# One Minibinder, Variant by Variant, Against a DUF892 Family Protein

The target is a DUF892 family protein from Actinomycetota; the sequence shown may be one domain of it.

Target sequence: MAELTNLETKVAEVIGLAQAAQGATEKIEKLVDDGELKQQLQKMRKEATETEERTTQIAESFDGKKTAILEKARETKQEATEMMQTYLGDDADGLDGFEFLTMAEAGEVGHWQVLGTMNQRAGIGGIQELVQWATPIQERHFQEAKQGSLKLAADEDPNEEA

Starting binder sequence: SLRELRRRLARALRELANNPNLSKSVRFFARSFLLALIATDDDDDDFDDDDDFDLFLSLVRKFFKKVGIDDVKIFEILR

Here is the predicted structure of the unmutated complex.
Amino acid sequence: MAELTNLETKVAEVIGLAQAAQGATEKIEKLVDDGELKQQLQKMRKEATETEERTTQIAESFDGKKTAILEKARETKQEATEMMQTYLGDDADGLDGFEFLTMAEAGEVGHWQVLGTMNQRAGIGGIQELVQWATPIQERHFQEAKQGSLKLAADEDPNEEA
Amino acid sequence: SLRELRRRLARALRELANNPNLSKSVRFFARSFLLALIATDDDDDDFDDDDDFDLFLSLVRKFFKKVGIDDVKIFEILR
């Protein structure tokens, strides 16, 4: 079994989270009717795809580790997808979807910050550039998910049975 | 205080993240929420008002309740 370093593990985890975000934004888009929110989710999904692509290129630069990194990414994607299915269940509405997305994106911001912090000692320029590019995108995704949750919450009937 | 509530929540999330009786998915998300909480504890440019923390806490509680974690444990953080 190839052993991943802490840095390589975090690279793998952000790849897997970017993959999971593509599926999550696609699923949640089907739960909302609001055209503006659909467009936001489509943009978030496109940015998650680009994040996966750029981060995978970084994984390819680790000699002899690509397969182990991608396998760990698949495990991370599976864990995130499993949690989404558990949180949403069969009866989820758009607000449930955006609530899940808000929490998942908040976690993703944290993972990217840890990657950047780990890399301060490792000093890999490619990761430095990647984190500088990705961090503001991930922070915006969190804010967009939060604002979407609040928008949908404002439209809910507070007296309706849950 | 808000700072004490954040500290209590971080301890609960760390405990959940390290609980071997919970699934890998639950532990991963507990760790992810811990990282999110720590990241928002930076000095200047993150949300750190009461409304944002209240939303975060309510979503964390709802999240773990849906995966079967007893709400009582999270409530004890808030006391």

Every structure and every binding effect described here was computed by a model; none was measured in an experiment.

1. The first variant, F29K/A39V, changed two positions on helix 2 of the binder. It came out far behind the starting design in the prediction, so the starting design stayed the running best. Phe29 had been packed against the target's Ala80, Met83, Phe100 and Ala104, while Ala39 made only light contact with the target's Gly110 and Gln113. With both mutations in place, the model no longer placed either residue with confidence. A likely reason is that lysine brought a positive charge into a greasy pocket that had held an aromatic ring. A39V was never tried alone, so its share of the loss is unknown.

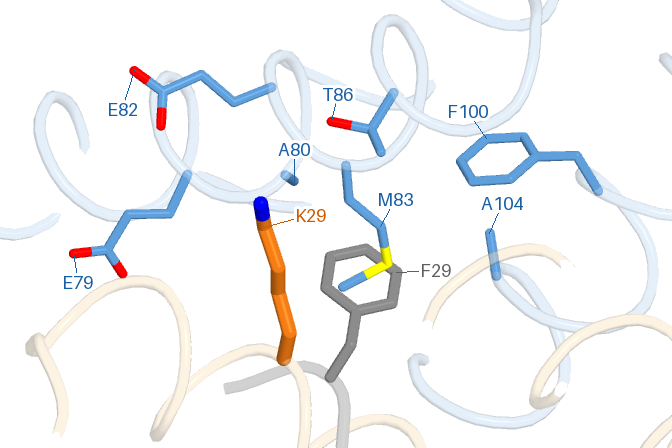
Close-up of F29K, with the old side chain in gray, the new one in orange and the target's residues, including Ala80, Met83, Phe100 and Ala104, in blue. In every panel, a dashed line is a polar contact in that particular model; some don't hold up in repeat predictions, and the text doesn't count them.

2. The next variant, F28H/L35V, also changed two helix 2 residues of the starting design. Again there was a large predicted loss, and the mutations were dropped. In the running best, Phe28 lay against the target's Glu13, Leu17, Thr76 and His111, and Leu35 rested on the target's Gly110, His111 and Val114. Neither replacement was placed confidently. Histidine is smaller and more polar than phenylalanine, which may have suited this patch poorly, but valine also removed some bulk at position 35, and the pair cannot be separated.

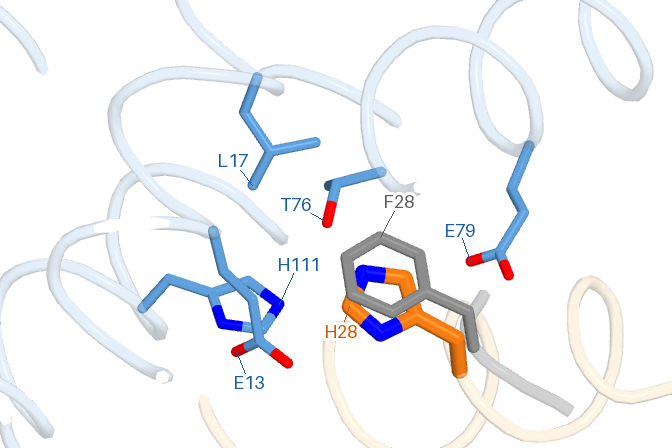
Close-up of F28H, with the target's Glu13, Leu17, Thr76, Glu79 and His111.

3. F28I/L55V kept both positions hydrophobic, one on helix 2 and the other on helix 3. This variant was predicted to bind much worse than the starting design, which remained the running best. Phe28 had the same four target neighbors as before, and Leu55 had packed against the target's Lys146. The model gave no dependable placement for Ile28 or Val55. Isoleucine is greasy but lacks the flat aromatic ring, so hydrophobicity alone may not have been enough at position 28. That remains an inference, because Leu55 was trimmed at the same time.

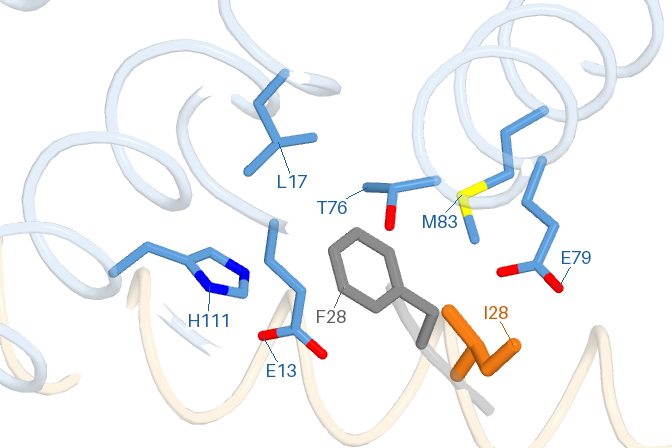
Close-up of F28I, with the target's Glu13, Leu17, Thr76, Glu79, Met83 and His111.

4. S25A was a single mutation near the start of helix 2. Predicted binding was improved, and the variant became the running best. Ser25 had touched the target's Glu79 and Met83 and had formed a hydrogen bond to the target's Glu82. Ala25 kept the first two contacts and gave up the hydrogen bond. Elsewhere, the binder's Asp46 gained a salt bridge with the target's Lys146. Perhaps a small apolar side chain simply sat more comfortably beside Met83 than a polar one did, with the hydrogen bond having been worth little.

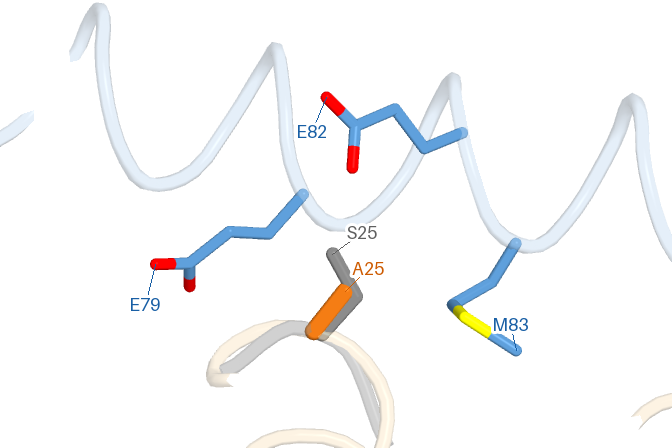
Close-up of S25A, with the target's Glu79, Glu82 and Met83.

5. F28S/L55Q was built on the S25A design and placed polar side chains on helices 2 and 3. The result was a large predicted loss, and the running best was unchanged. Ser28 formed a hydrogen bond to the target's Glu79 but lost Phe28's packing on Glu13, Leu17, Thr76 and His111. Gln55 had only slight contact with the target's Lys146, Ser149 and Leu150. The Asp46 salt bridge with Lys146 disappeared, as did the contact between the binder's Val67 and the target's Met83. One hydrogen bond probably could not make up for the lost aromatic bulk, although L55Q may have contributed.

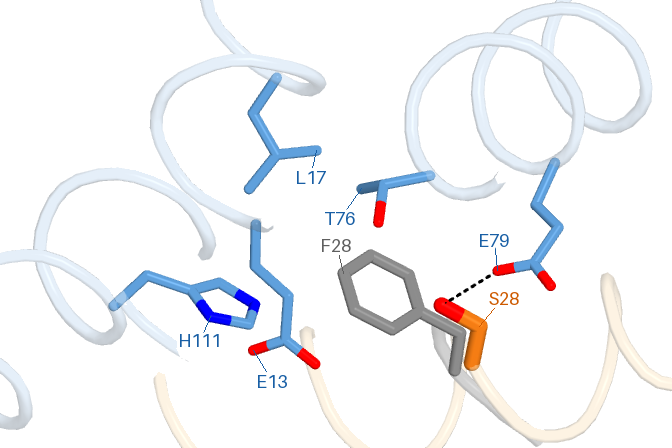
Close-up of F28S, with the target's Glu13, Leu17, Thr76, Glu79 and His111.

6. L35I/F63A paired a subtle change on helix 2 with a drastic trim on helix 3. This variant was less likely to bind, by the model, and was set aside. Ile35 still touched the target's Gly110, His111 and Val114, just as Leu35 had. Phe63 had packed on the target's Met83 and Tyr87; Ala63 reached Tyr87 and Met103 instead. Contacts from the binder's Ala25 and Val26 to Met83 were also lost, along with the Asp46 salt bridge. The lost side-chain volume at position 63 is a plausible cause, but the pair does not prove it.

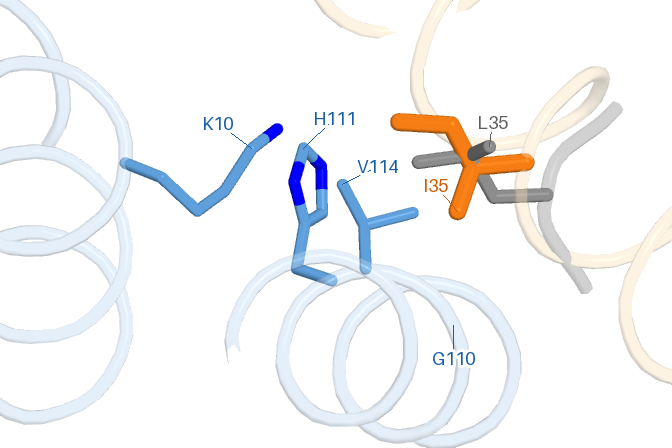
Close-up of L35I, with the target's Lys10, Gly110, His111 and Val114.

7. F28H/V67I brought histidine back to position 28, this time with a slightly larger residue on helix 3. It fell far behind the running best in the prediction and was not kept. His28 was now placed, but it made only faint contact with the target's Glu13, Leu17, Thr76, Glu79 and His111. Ile67 kept Val67's packing on the target's Met83 and Thr86, while Asp46 lost its salt bridge with Lys146. The weakened packing at position 28 fits the idea that a smaller, more polar ring was a poor substitute for phenylalanine.

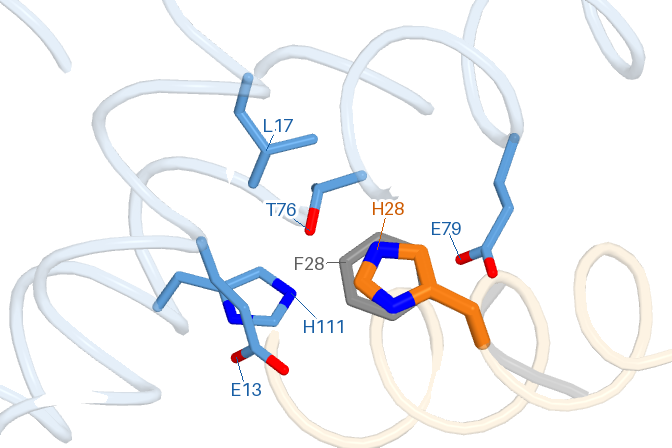
Close-up of F28H, with the target's Glu13, Leu17, Thr76, Glu79 and His111.

8. L35Y/D46L changed helix 2 and the loop that follows it. The variant came out ahead in the prediction and became the new running best. Tyr35 kept Leu35's packing on the target's Gly110, His111 and Val114 and added a hydrogen bond to the target's Lys10. Asp46 gave up its salt bridge with Lys146, but Leu46 packed against the target's Ala106, Val109 and Phe142, and its backbone hydrogen-bonded to Gln143. The added hydrophobic contact in the loop and the tyrosine's extra polar contact could each have helped; the gain belongs to the pair.

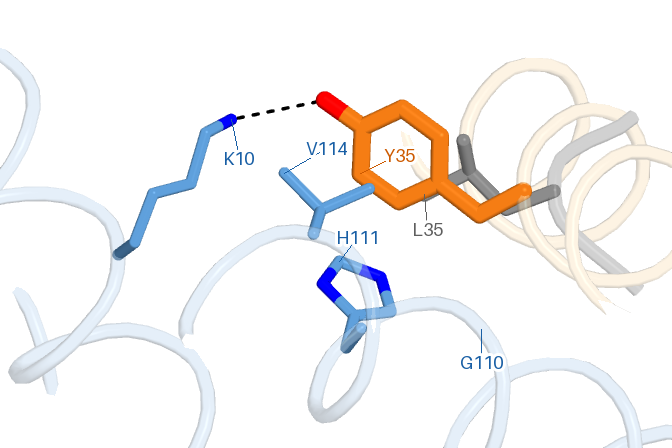
Close-up of L35Y, with the target's Lys10, Gly110, His111 and Val114.

9. L59I was a single swap on helix 3 between two side chains of similar size and greasiness. It was predicted to bind worse, so Leu59 stayed. The contacts do not readily explain this. Ile59 kept the packing on the target's Glu99, Thr102 and Met103 and added Tyr87. Nearby, the binder's Asp48 gained a salt bridge with the target's Lys146, while Leu55 lost its packing on that same lysine. The branching of the side chain may have mattered, but the contact list alone cannot show it.

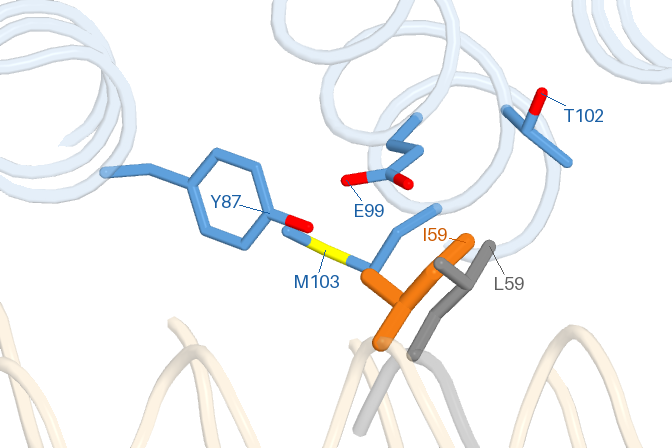
Close-up of L59I, with the target's Tyr87, Glu99, Thr102 and Met103.

10. F63L/V67A made two helix 3 side chains smaller. Predicted binding was improved, and both mutations were carried forward in the new running best. Leu63 held on to all three of Phe63's target contacts: Met83, Tyr87 and Met103. Ala67 had only light contact with Met83 and Thr86, where Val67 had packed on Thr86. Leu55 also lost its packing on Lys146. Leucine evidently kept enough hydrophobic bulk to cover the same patch, but the contacts do not show why the pair was better, or which mutation was responsible.

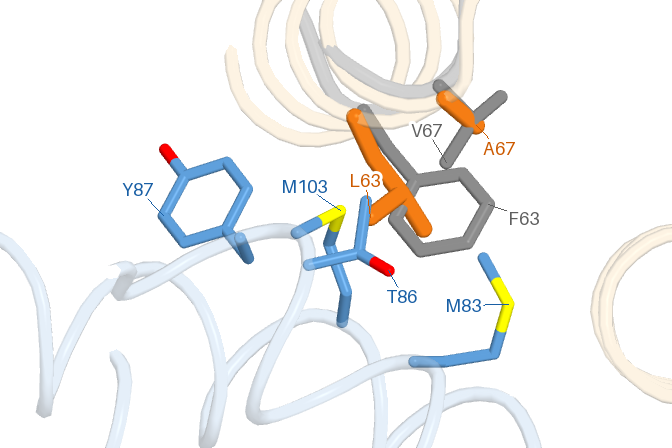
Close-up of F63L and V67A, with the target's Met83, Thr86, Tyr87 and Met103.

11. D45N removed one negative charge from the acidic loop between helices 2 and 3. Predicted binding was essentially unchanged, and the running best kept its aspartate. Neither Asp45 nor Asn45 made a steady contact with the target. With no lasting partner on the other side, the charge probably had little to act on.

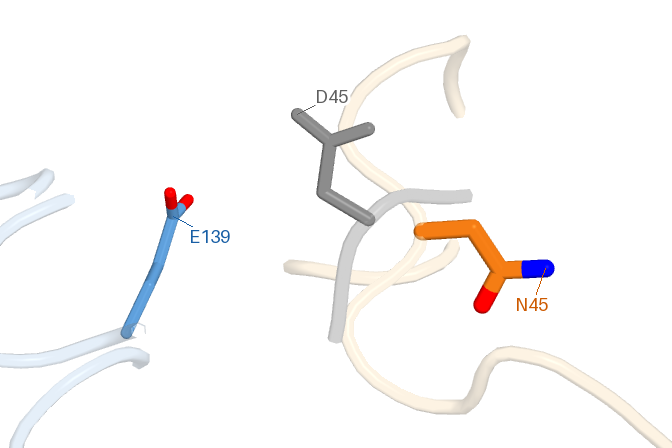
Close-up of D45N, with the target's Glu139.

12. D43N/D45N neutralized two acidic residues in that same loop. The prediction again showed no meaningful change, and neither mutation was adopted. Positions 43 and 45 lacked steady target contacts both before and after. The likely reading is the same as for D45N alone: these side chains sat outside the working interface.

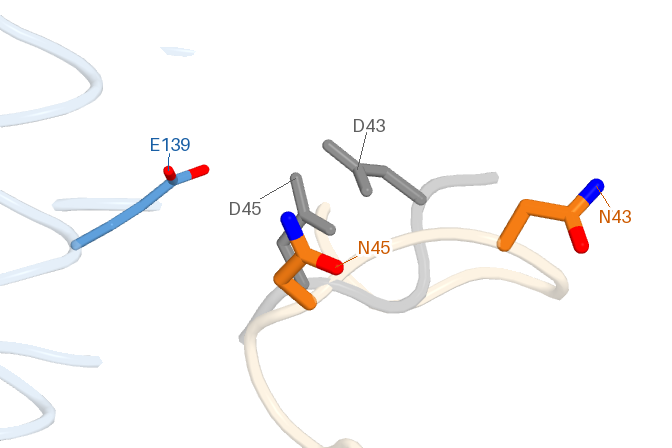
Close-up of D45N and D43N, with the target's Glu139.

13. F47L replaced an aromatic loop residue with a smaller hydrophobic one. The variant ranked level with the running best in the prediction, and Phe47 was retained. Both side chains packed on the target's Phe142, and the binder's Leu55 regained its contact with Lys146. Here, a greasy side chain seemed to be sufficient without an aromatic ring.

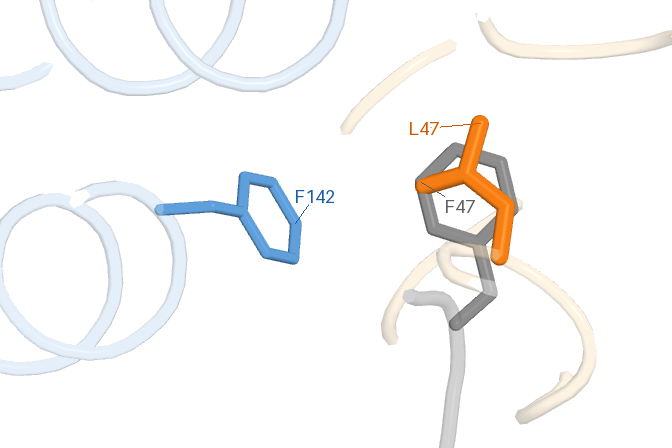
Close-up of F47L, with the target's Phe142.

14. L34A/D45N combined a trim on helix 2 with the loop mutation already seen. Predicted binding stayed about where it was, and the running best was kept. Neither position had a steady target contact in either version. The binder's Phe56 and Val60 did gain packing on the target's Met103, yet this brought no clear predicted benefit. Leu34 probably had little direct role in binding, since it did not face a steady target partner.

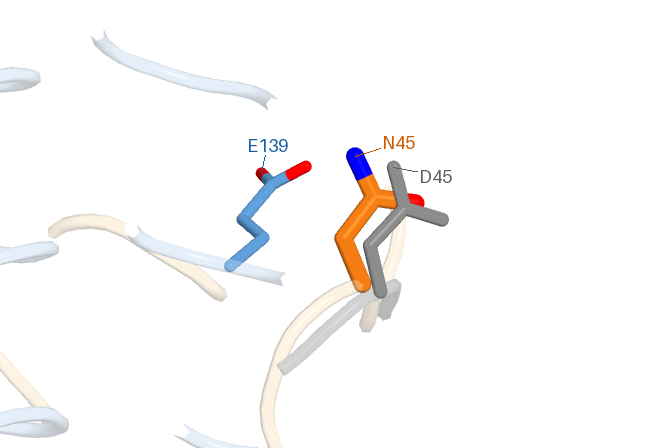
Close-up of D45N, with the target's Glu139.

15. R31E/D48S reversed a charge on helix 2 and removed another from the loop. The model saw no real difference in binding, and the running best stood. Arg31 had formed a salt bridge with the target's Glu13 while sitting near the like-charged Lys10. Glu31 instead lay near Glu13, another like charge. Asp48's slight contact with the target's Gln143 and Lys146 vanished with serine. The favorable and unfavorable charges around Arg31 may have roughly offset each other, though opposing effects from the two mutations cannot be excluded.

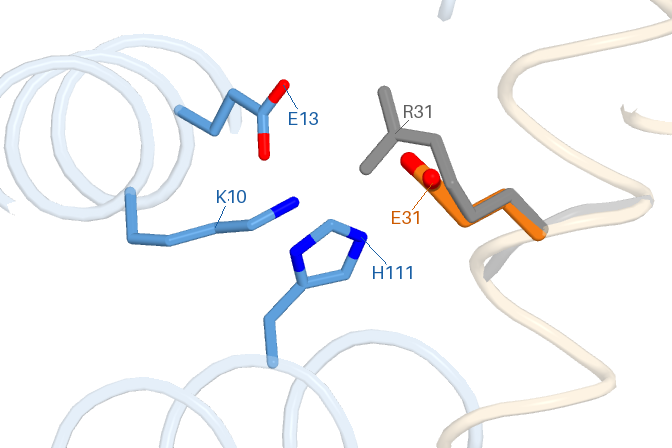
Close-up of R31E, with the target's Lys10, Glu13 and His111.

16. D52R/L63K placed two positive charges on helix 3. This variant was predicted to bind much worse, and neither mutation was kept. Asp52 had packed on the target's Lys146 and formed a salt bridge with it, while Leu63 had covered Met83, Tyr87 and Met103. Neither new side chain received a confident placement. Charge offers a reasonable explanation at both sites: arginine would have faced a lysine, and Lys63 would have put a charge into a largely hydrophobic patch. The pair leaves their separate costs unknown.

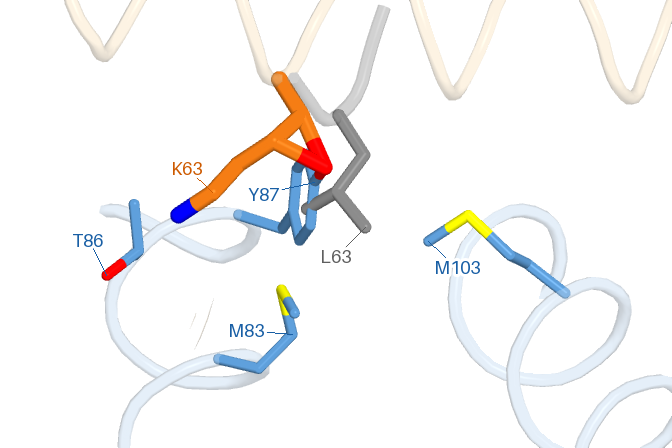
Close-up of L63K, with the target's Met83, Thr86, Tyr87 and Met103.

The overall best was the design that emerged from F63L/V67A. It carried S25A, L35Y, D46L, F63L and V67A, and showed a large predicted gain over the starting design.

Final binder sequence: SLRELRRRLARALRELANNPNLSKAVRFFARSFLYALIATDDDDDLFDDDDDFDLFLSLVRKLFKKAGIDDVKIFEILR

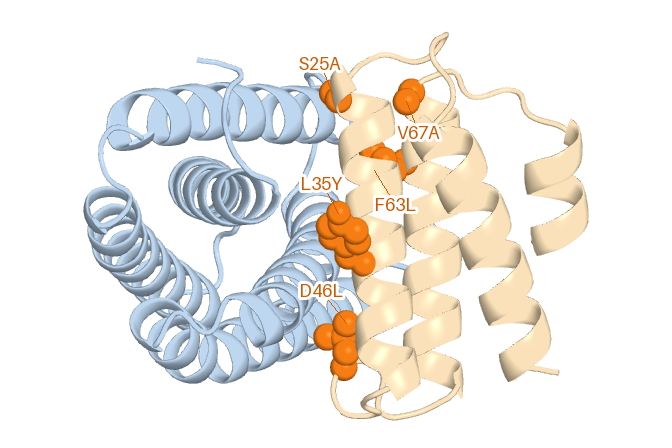
The whole final complex, with the target in pale blue, the binder in pale orange and the side chains that differ from the start shown as orange spheres.

What did this target want from a binder? The predictions favored a hydrophobic core on helices 2 and 3, with polar contacts around it. Position 28 gave the most consistent signal: phenylalanine was favored, and histidine, isoleucine and serine all came with large predicted losses, though always beside a second mutation. Position 29 also appeared to need a large greasy side chain against the target's Ala80, Met83 and Phe100, and lysine there was a poor prospect.

At position 63, leucine was compatible with the best prediction, while alanine and lysine appeared in losing pairs. Medium hydrophobic bulk is therefore the sensible choice. Leucine was favored over isoleucine at position 59, a result that came from a single mutation. Alanine at position 25 was likewise supported on its own.

Tyrosine at position 35 and leucine at position 46 were favored together, reaching Lys10 and the Ala106, Val109 and Phe142 patch of the target. Keeping Asp52 opposite Lys146 also looked prudent, although its replacement was tested only alongside L63K. The loop acids at 43 and 45 could be neutralized with little predicted effect, and position 47 accepted either phenylalanine or leucine. Above all, the predictions advised against putting charge into the greasy patches around Met83, and against trading Phe28 for something smaller or more polar.